# Notebook: a nanobody against a DUF2524 domain-containing protein

The target is a DUF2524 domain-containing protein from Bacillus.

Target sequence: MELVQERKDDLNKKVMDKVQQLQVKFTQERTVELNDEMKQAMEEKIILESFISEQEGTIPDVVLVTLKQKIRRLNSDIKVCEARLKAYK

Starting nanobody, numbered sequentially along the chain: QVQLVESGGGLVQTGGSLRLSCAASGRIPDNYIFGWFRQAPGKEREFVSSIHWSYDITFYANSVKGRFTISRDNAKNTVYLQMNSLKAEDTAVYYCAAGLAGDISFRSGRGYDYWGQGTQVTVSS

Predicted structure:
Amino acid sequence: MELVQERKDDLNKKVMDKVQQLQVKFTQERTVELNDEMKQAMEEKIILESFISEQEGTIPDVVLVTLKQKIRRLNSDIKVCEARLKAYK
Amino acid sequence: QVQLVESGGGLVQTGGSLRLSCAASGRIPDNYIFGWFRQAPGKEREFVSSIHWSYDITFYANSVKGRFTISRDNAKNTVYLQMNSLKAEDTAVYYCAAGLAGDISFRSGRGYDYWGQGTQVTVSS
């Protein structure tokens, strides 16, 4: 009885150590993914801003509104990524 | 709040190099982005480069890619702009700005919370 309980306690400790290891690895991998998503959103934002600036005065109003709406969505995506990254801290 | 002070400007010949510094006083939020802007006489302010304070995310204007390098030293609360292969068209007052990536406009500079006073860079032949 006591020897069986000591083996269960040792096994439980080993399992808990491995679970903690996997949780750390998952958090690190998710953090990398969120950083990449945020970088892509920033890159798209810069591209759209550059296009609008280079084509100033030649873009039809309905197209310009659409591009600005996409930029607002990209801003929201960046804020979501930042909020999710903060939650892992 | 945060104050930004640029330094390292000066007079240099075409082909030369300068390193600009943007020293921040105060606490910088982890999710800030720093931008370098420049304004030549009679021209509108233009975007040069930006770097995220916490992550290795950098951007460059096409006119400076391959010649300029932005970097940061978080321990010194400082952002740098290494300018190589300088040309006459790089002559401008260079400004440092800081703000949240989701709030700012990279090209127009709108939405940045803090701006420095500027440092003059003059490139002569």

No laboratory binding data enter these notes; structures and outcomes alike are computed predictions.

## 1. A101V

The first substitution was A101V, in CDR3 of the binder. In the parent, A101 packed its small side chain against target M42, and its backbone hydrogen-bonded to target K45.

A101V is worth a look because it was predicted to impair binding to the target. The parent stayed as it was. The model gave no trustworthy placement for V101, so its new contacts could not be read. Valine is bulkier than alanine, and a tight fit beside M42 may have had no room for it.

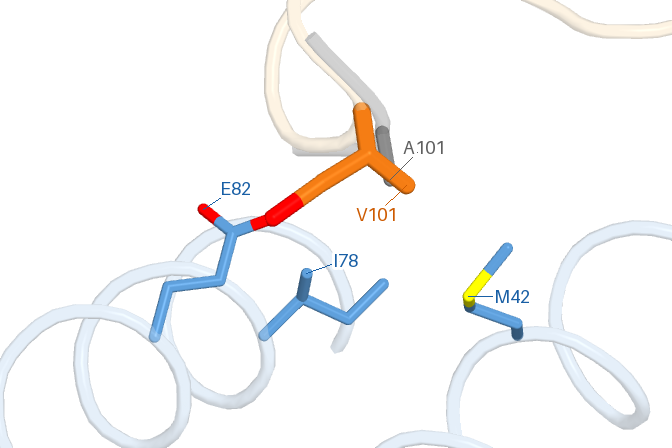
A101V in close-up, with the old side chain in gray, the new one in orange and target residues M42, I78 and E82 in blue. In every panel, a dashed line is a polar contact in that particular model; the description keeps to bonds found in a majority of the models.

## 2. F106R

F106, also in CDR3, lay across target residues M42, K45 and I46, while its backbone hydrogen-bonded to target E49. This step replaced the aromatic ring with arginine's long, positively charged chain.

Put simply, F106R was predicted to make this binder stick to the target much less tightly. The parent was kept. No dependable arrangement of the complex emerged, so the fate of each contact is unknown. A likely reason is charge: arginine is a poor substitute for a nonpolar ring against M42 and I46, and it would also sit near the positive K45.

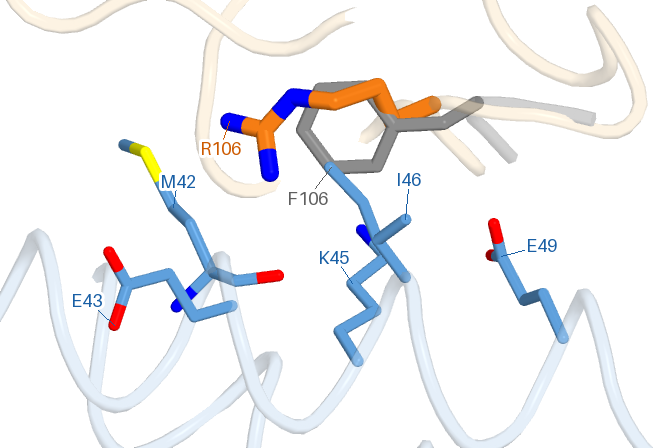
F106R in close-up, the variant laid onto the earlier design's pose, with target residues M42, E43, K45, I46 and E49.

## 3. D56A

D56 sits in CDR2, where it made only slight contact with target K39. D56A removed its negative charge and most of its side chain.

The D56A variant, set against the parent, was predicted to be a weaker binder of the target, and it was not carried forward. A56 had no lasting contact with the target. Elsewhere the binder gained some: N62 hydrogen-bonded to target E54, and R107 both hydrogen-bonded to and packed against target S53. Those gains do not explain the decline. Losing an acidic group near the positive K39 may have contributed.

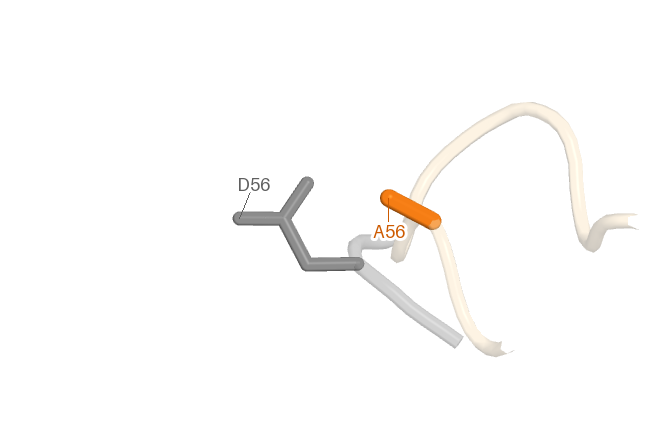
D56A in close-up, with no target residue close enough to be drawn.

## 4. H52N

H52, another CDR2 residue, lightly touched target M38 and M42. H52N put a smaller, polar amide in place of the imidazole ring.

H52N likely disfavors complex formation, by prediction, and the parent remained in place. N52 kept no steady contact with the target. The shorter side chain probably gave up the little contact that histidine had made with the two methionines.

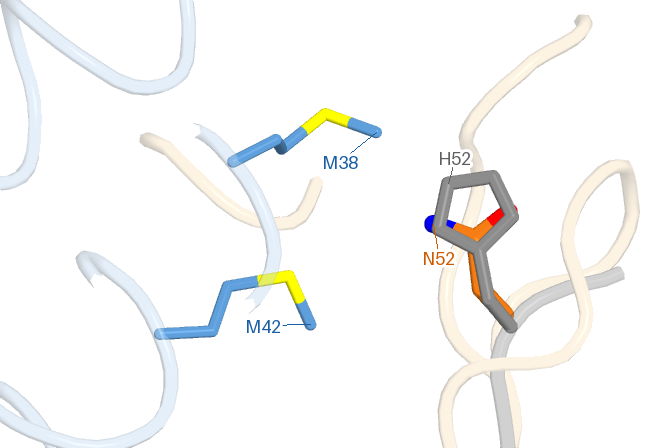
H52N in close-up, with target residues M38 and M42.

## 5. I33V + R107F

Two substitutions came together here. I33, in CDR1, grazed target M42; R107, in CDR3, packed on target E49 and S50. The first change trimmed one nonpolar side chain slightly, and the second swapped a positive charge for an aromatic ring.

Variant I33V + R107F is annotated as affinity-enhancing, a predicted gain, and it became the parent. V33 still made only light contact with M42. F107 packed on target I46 and S50, and its backbone hydrogen-bonded to E49. A nonpolar ring suits I46, which may have helped, but the pair was never separated, so neither change can be given the credit.

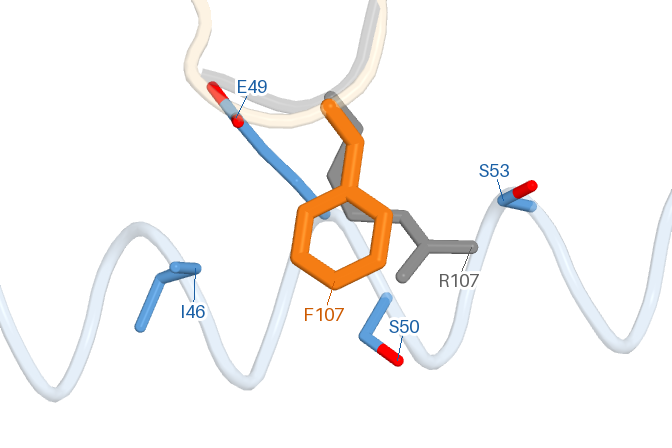
R107F in close-up, with target residues I46, E49, S50 and S53.

## 6. A101V, on the current parent

A101V was tried again, now beside V33 and F107. In this parent, A101's listed contact was its backbone hydrogen bond to target K45.

A101V is worth a look here too, because it was again predicted to impair binding to the target. The parent was unchanged. This time the contacts could be read: V101 packed on target M42 and I78 and kept the backbone bond to K45, while binder Y55 gained a hydrogen bond to target N35. More contact came with a weaker prediction, so the contacts do not explain the result; crowding by the larger side chain is one possibility.

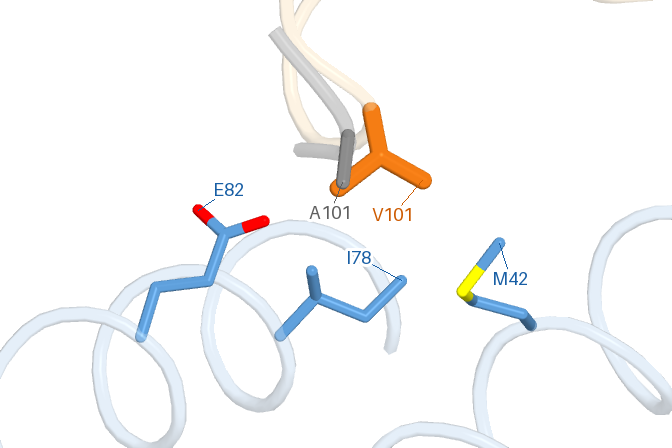
A101V in close-up on the current parent, with target residues M42, I78 and E82.

## 7. A101F + S105N

Both substitutions fell in CDR3. A101's backbone held target K45, and S105 hydrogen-bonded to target E49. The pair brought in a large aromatic ring at 101 and a longer polar side chain at 105.

Put simply, A101F + S105N was predicted to make this binder stick to the target far less tightly. The parent was retained. The modelled complex was too uncertain to show what either new residue touched. Phenylalanine's bulk at 101 may have been hard to accommodate, though the effect of S105N cannot be separated from it.

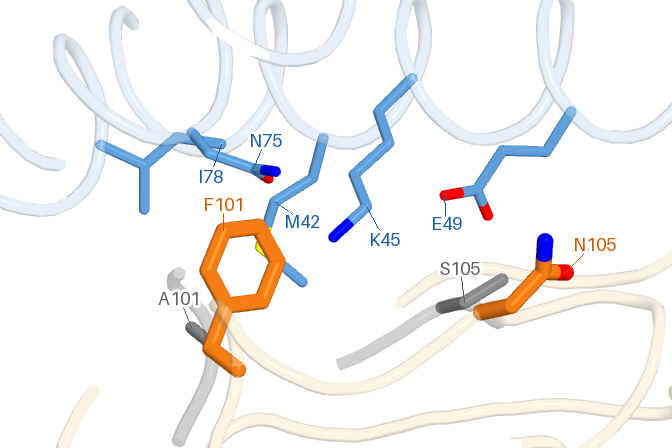
A101F and S105N in close-up, with target residues M42, K45, E49, N75 and I78.

## 8. I104H

I104, in CDR3, met the target through a backbone hydrogen bond to K45. I104H exchanged its nonpolar side chain for a polar imidazole.

The I104H variant, set against the parent, was predicted to be a weaker binder of the target, so it was dropped. H104 kept the same backbone bond to K45. The listed contacts therefore do not account for the loss.

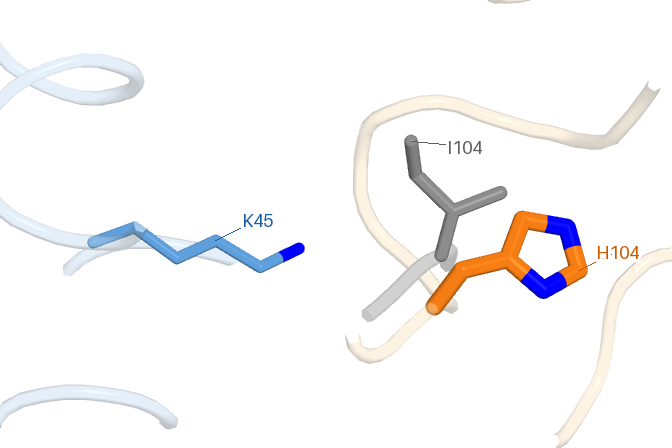
I104H in close-up, with target residue K45.

## 9. F107L

F107 packed on target I46 and S50, with its backbone hydrogen-bonded to E49. F107L replaced the ring with a smaller, branched nonpolar side chain.

F107L likely leaves complex formation about unaffected, by prediction, and the parent was kept. L107 packed on I46, E49 and S50 and retained the backbone bond. Nearby, binder I57 gained packing on target M38, while binder F47 lost its packing on I46. Leucine is also nonpolar, which probably let it stand in for phenylalanine against I46.

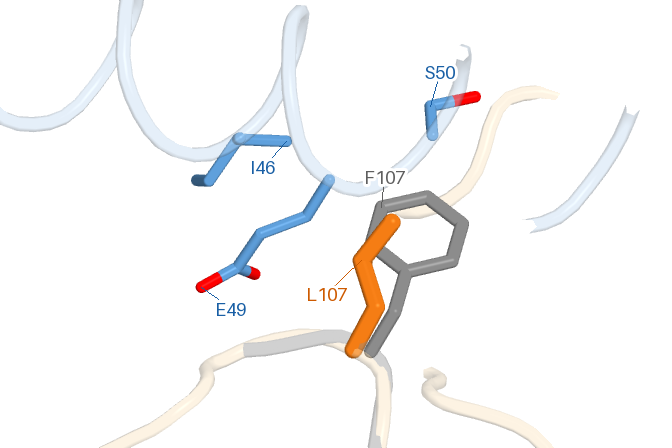
F107L in close-up, with target residues I46, E49 and S50.

## 10. S105I + F106L

These neighbors lie in CDR3. S105 hydrogen-bonded to target E49; F106 packed on target M42, K45 and I46, and its backbone also bonded to E49. The step made position 105 nonpolar and removed the ring at 106.

Variant S105I + F106L is annotated as strongly affinity-lowering, again a prediction, and the parent stood. No reliable placement was available for either residue. Isoleucine cannot make a side-chain hydrogen bond to E49, which may be part of the cost; the loss of the ring may be another, and the two were not tested apart.

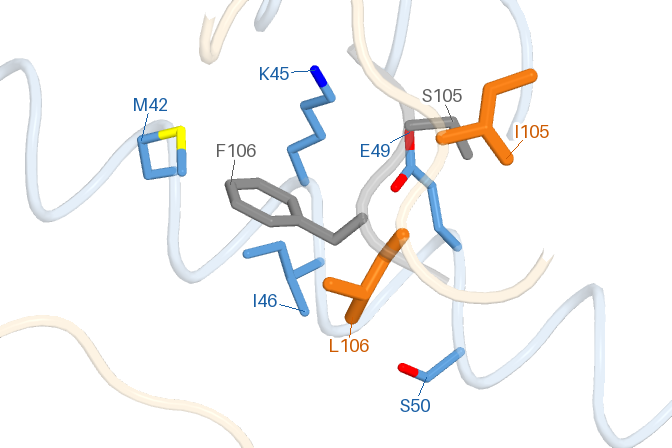
S105I and F106L in close-up, with target residues M42, K45, I46, E49 and S50.

## 11. N31R + Y55L

N31, in CDR1, packed on target E82. Y55, in CDR2, packed on target N35, M38 and L85. The pair added a positive charge at 31 and replaced an aromatic side chain with an aliphatic one at 55.

N31R + Y55L is worth a look because it was predicted to barely move binding to the target. It was not carried forward. R31 still packed on E82, and L55 still covered N35 and M38 but lost L85; binder I57 lost its packing on M42. Most contacts at the two positions survived, which fits the flat result, although a gain at one could have hidden a loss at the other.

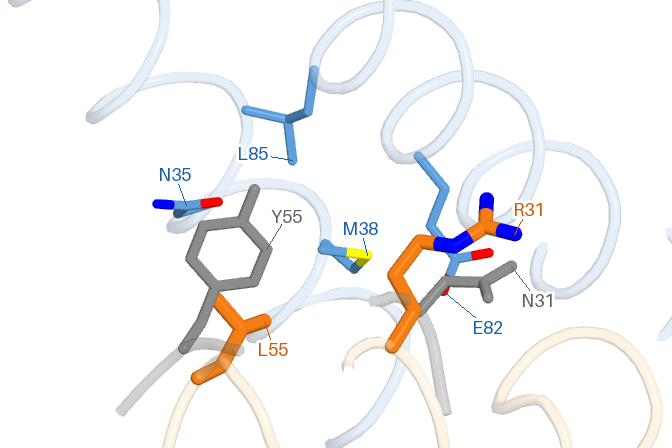
N31R and Y55L in close-up, with target residues N35, M38, E82 and L85.

## 12. A101H + F106D

Here A101, backbone-bonded to target K45, became histidine, and F106, packed on target M42, K45 and I46 with its backbone bonded to E49, became aspartate.

Put simply, A101H + F106D was predicted to make this binder stick to the target far less tightly. The parent did not change. The model again left the new contacts unresolved. Aspartate's negative charge is poorly suited to nonpolar M42 and I46, and at 106 it would also lie near the acidic E49; the share due to A101H is unknown.

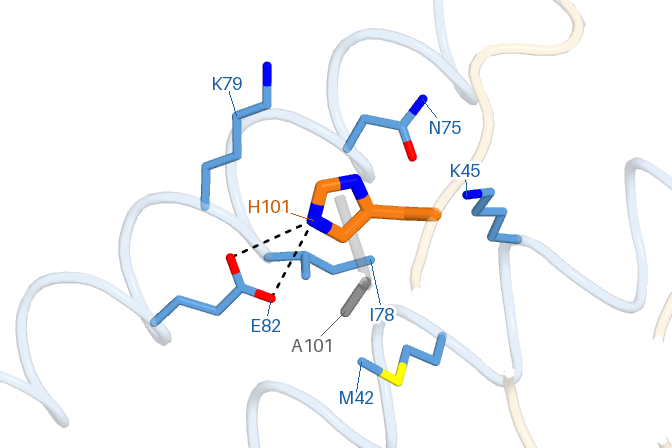
A101H in close-up, with target residues M42, K45, N75, I78, K79 and E82.

## 13. I104F

I104F placed an aromatic ring at the CDR3 position whose backbone hydrogen-bonded to target K45.

The I104F variant, set against the parent, was predicted to be a roughly equivalent binder of the target, and the parent was kept. F104 preserved the backbone bond, and binder F106 added packing on target E49. The unchanged link to K45 is consistent with the small effect, but I104H had kept it too, so that bond alone does not decide the outcome.

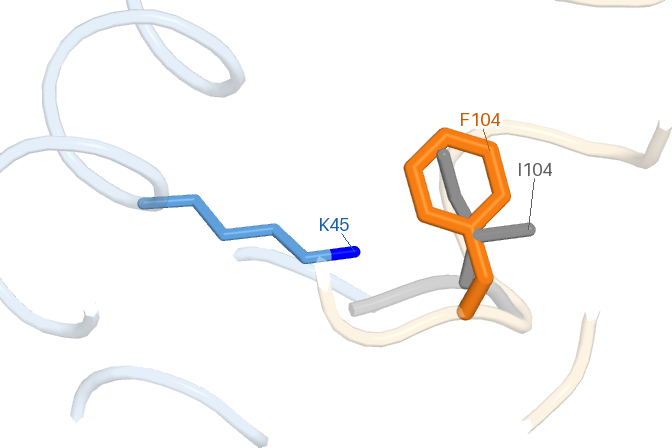
I104F in close-up, with target residue K45.

## 14. Y55R + D103A

Y55, in CDR2, packed on target N35, M38 and L85. D103, in CDR3, formed a salt bridge with target K79. The pair put a positive charge at 55 and took a negative one away at 103.

Y55R + D103A likely disfavors complex formation strongly, by prediction, so the parent was retained. The new arrangement could not be modelled with confidence. Alanine has no charge with which to pair with K79, a plausible part of the loss, but Y55R was changed at the same time.

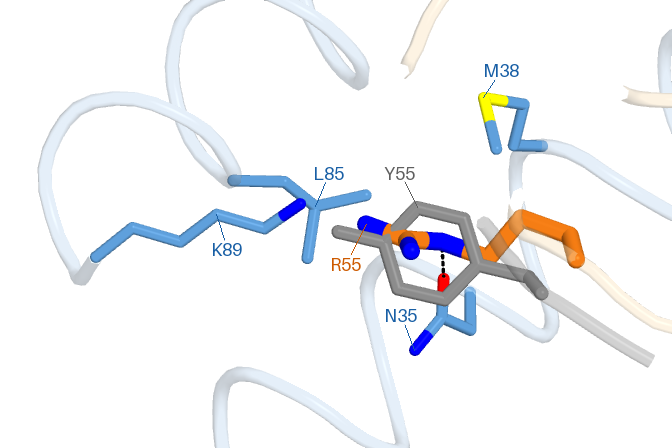
Y55R in close-up, with target residues N35, M38, L85 and K89.

## 15. I104L

I104L was a subtle substitution, exchanging one nonpolar side chain for another of the same size where the backbone bonded to target K45.

Variant I104L is annotated as affinity-lowering, by prediction, and it was set aside. L104 kept the K45 bond, and no other contact change was seen. Polarity cannot be the reason here, and the contacts offer no other.

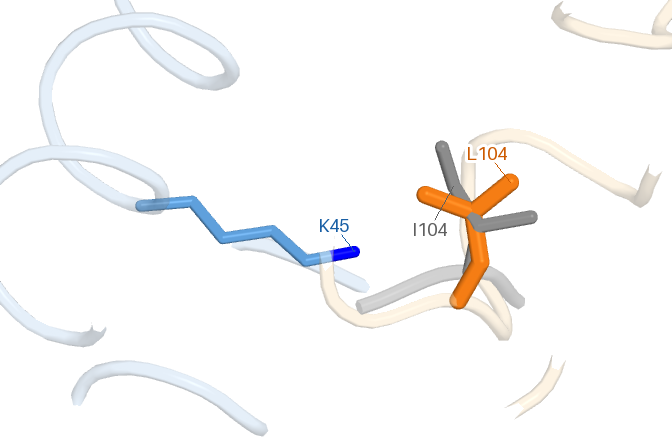
I104L in close-up, with target residue K45.

## 16. F59I

F59, in CDR2, packed on target M42 and E43. F59I replaced the ring with a smaller aliphatic side chain.

F59I is worth a look because it was predicted to improve binding to the target, and it became the parent. I59 packed on target I46 instead. Binder Y55 gained a hydrogen bond to target N35, while binder F47 lost its packing on I46. The compact nonpolar side chain may simply suit I46 better, though the mixed gains and losses do not settle it.

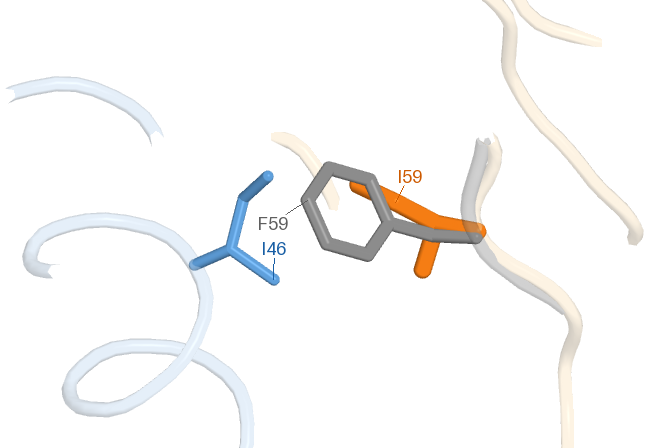
F59I in close-up, the old binder laid onto the new pose, with target residue I46.

## 17. Y55F

In this parent, Y55 hydrogen-bonded to target N35 and packed on N35, M38 and M42. Y55F removed only the hydroxyl group.

Put simply, Y55F was predicted to make this binder stick to the target more tightly, and it was carried forward as the parent. F55 gave up the hydrogen bond but packed on N35, M38, K39 and M42. A fully nonpolar ring probably suits the two methionines, enough to outweigh the lost bond.

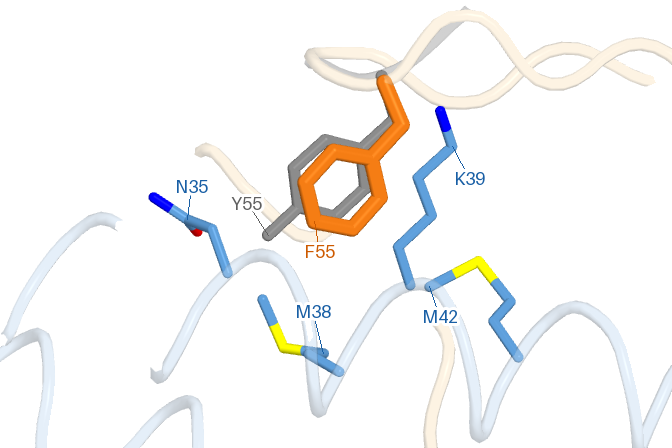
Y55F in close-up, with target residues N35, M38, K39 and M42.

## 18. S105N + F107R

In the parent, S105 only brushed target E49, while F107 packed on target E49, S50 and S53. This CDR3 pair lengthened the polar side chain at 105 and returned arginine to 107.

The S105N + F107R variant, set against the parent, was predicted to be a far weaker binder of the target, and the parent remained. The binder shifted on the target. N105 packed on E49; R107 packed on and hydrogen-bonded to S50, with its backbone bonded to E49. Binder D30 exchanged its salt bridge with target K89 for one with K86. Binder H52 traded packing on M42 for a hydrogen bond to E82, F47 gained packing on I46, and N31 lost M38. New polar contacts evidently did not make up for the change, but the pair hides which substitution mattered more.

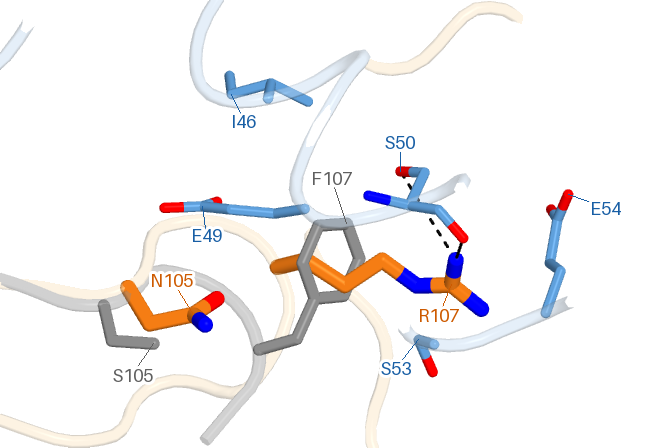
S105N and F107R in close-up, with target residues I46, E49, S50, S53 and E54.

## The final design

The best design overall was the parent from step 17, carrying I33V, R107F, F59I and Y55F. It was predicted to bind far better than the starting nanobody, with moderate confidence in its modelled interface.

Final nanobody sequence: QVQLVESGGGLVQTGGSLRLSCAASGRIPDNYVFGWFRQAPGKEREFVSSIHWSFDITIYANSVKGRFTISRDNAKNTVYLQMNSLKAEDTAVYYCAAGLAGDISFFSGRGYDYWGQGTQVTVSS

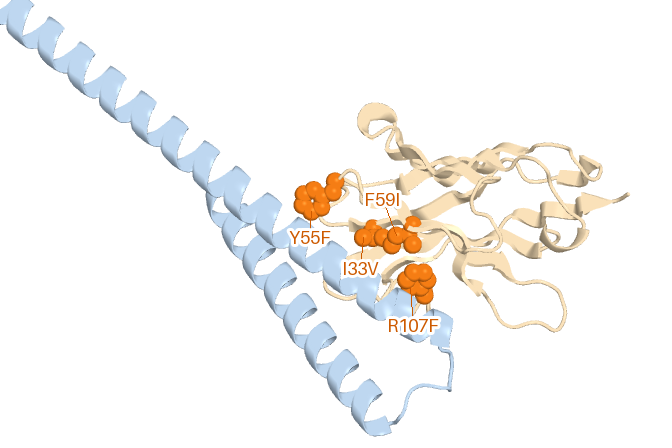
The whole final complex, target in pale blue and binder in pale orange, with the side chains that differ from the start shown as orange spheres.

## What this target wants from a binder

The predictions favor a nonpolar CDR2 and CDR3 surface against target M38, M42 and I46, framed by a few well-placed polar and charged contacts. At 55, phenylalanine was favored over tyrosine; leucine was tolerated alongside N31R, and arginine appeared only in a poor pair. At 59, isoleucine was favored over phenylalanine.

Position 106 favors phenylalanine: arginine alone was very costly, and leucine and aspartate each failed in company. At 107, phenylalanine and leucine were nearly interchangeable, whereas arginine belonged to the weaker side of both paired comparisons. Position 101 favors alanine, since valine was worse on two parents and larger residues appeared only in poor pairs. At 104, isoleucine or phenylalanine is preferred to histidine or leucine, for reasons the contacts do not reveal.

Among the polar positions, keeping D56 and H52 is favored, although both touch the target lightly. D103 faces K79 and D30 faces K89, so acids make sense there, but D103 was changed only in a pair and D30 never. Serine at 105 is the cautious choice, as its replacements were also tested only in pairs. Above all, the predictions advise against putting charge at 106, and against judging a substitution by its number of contacts alone.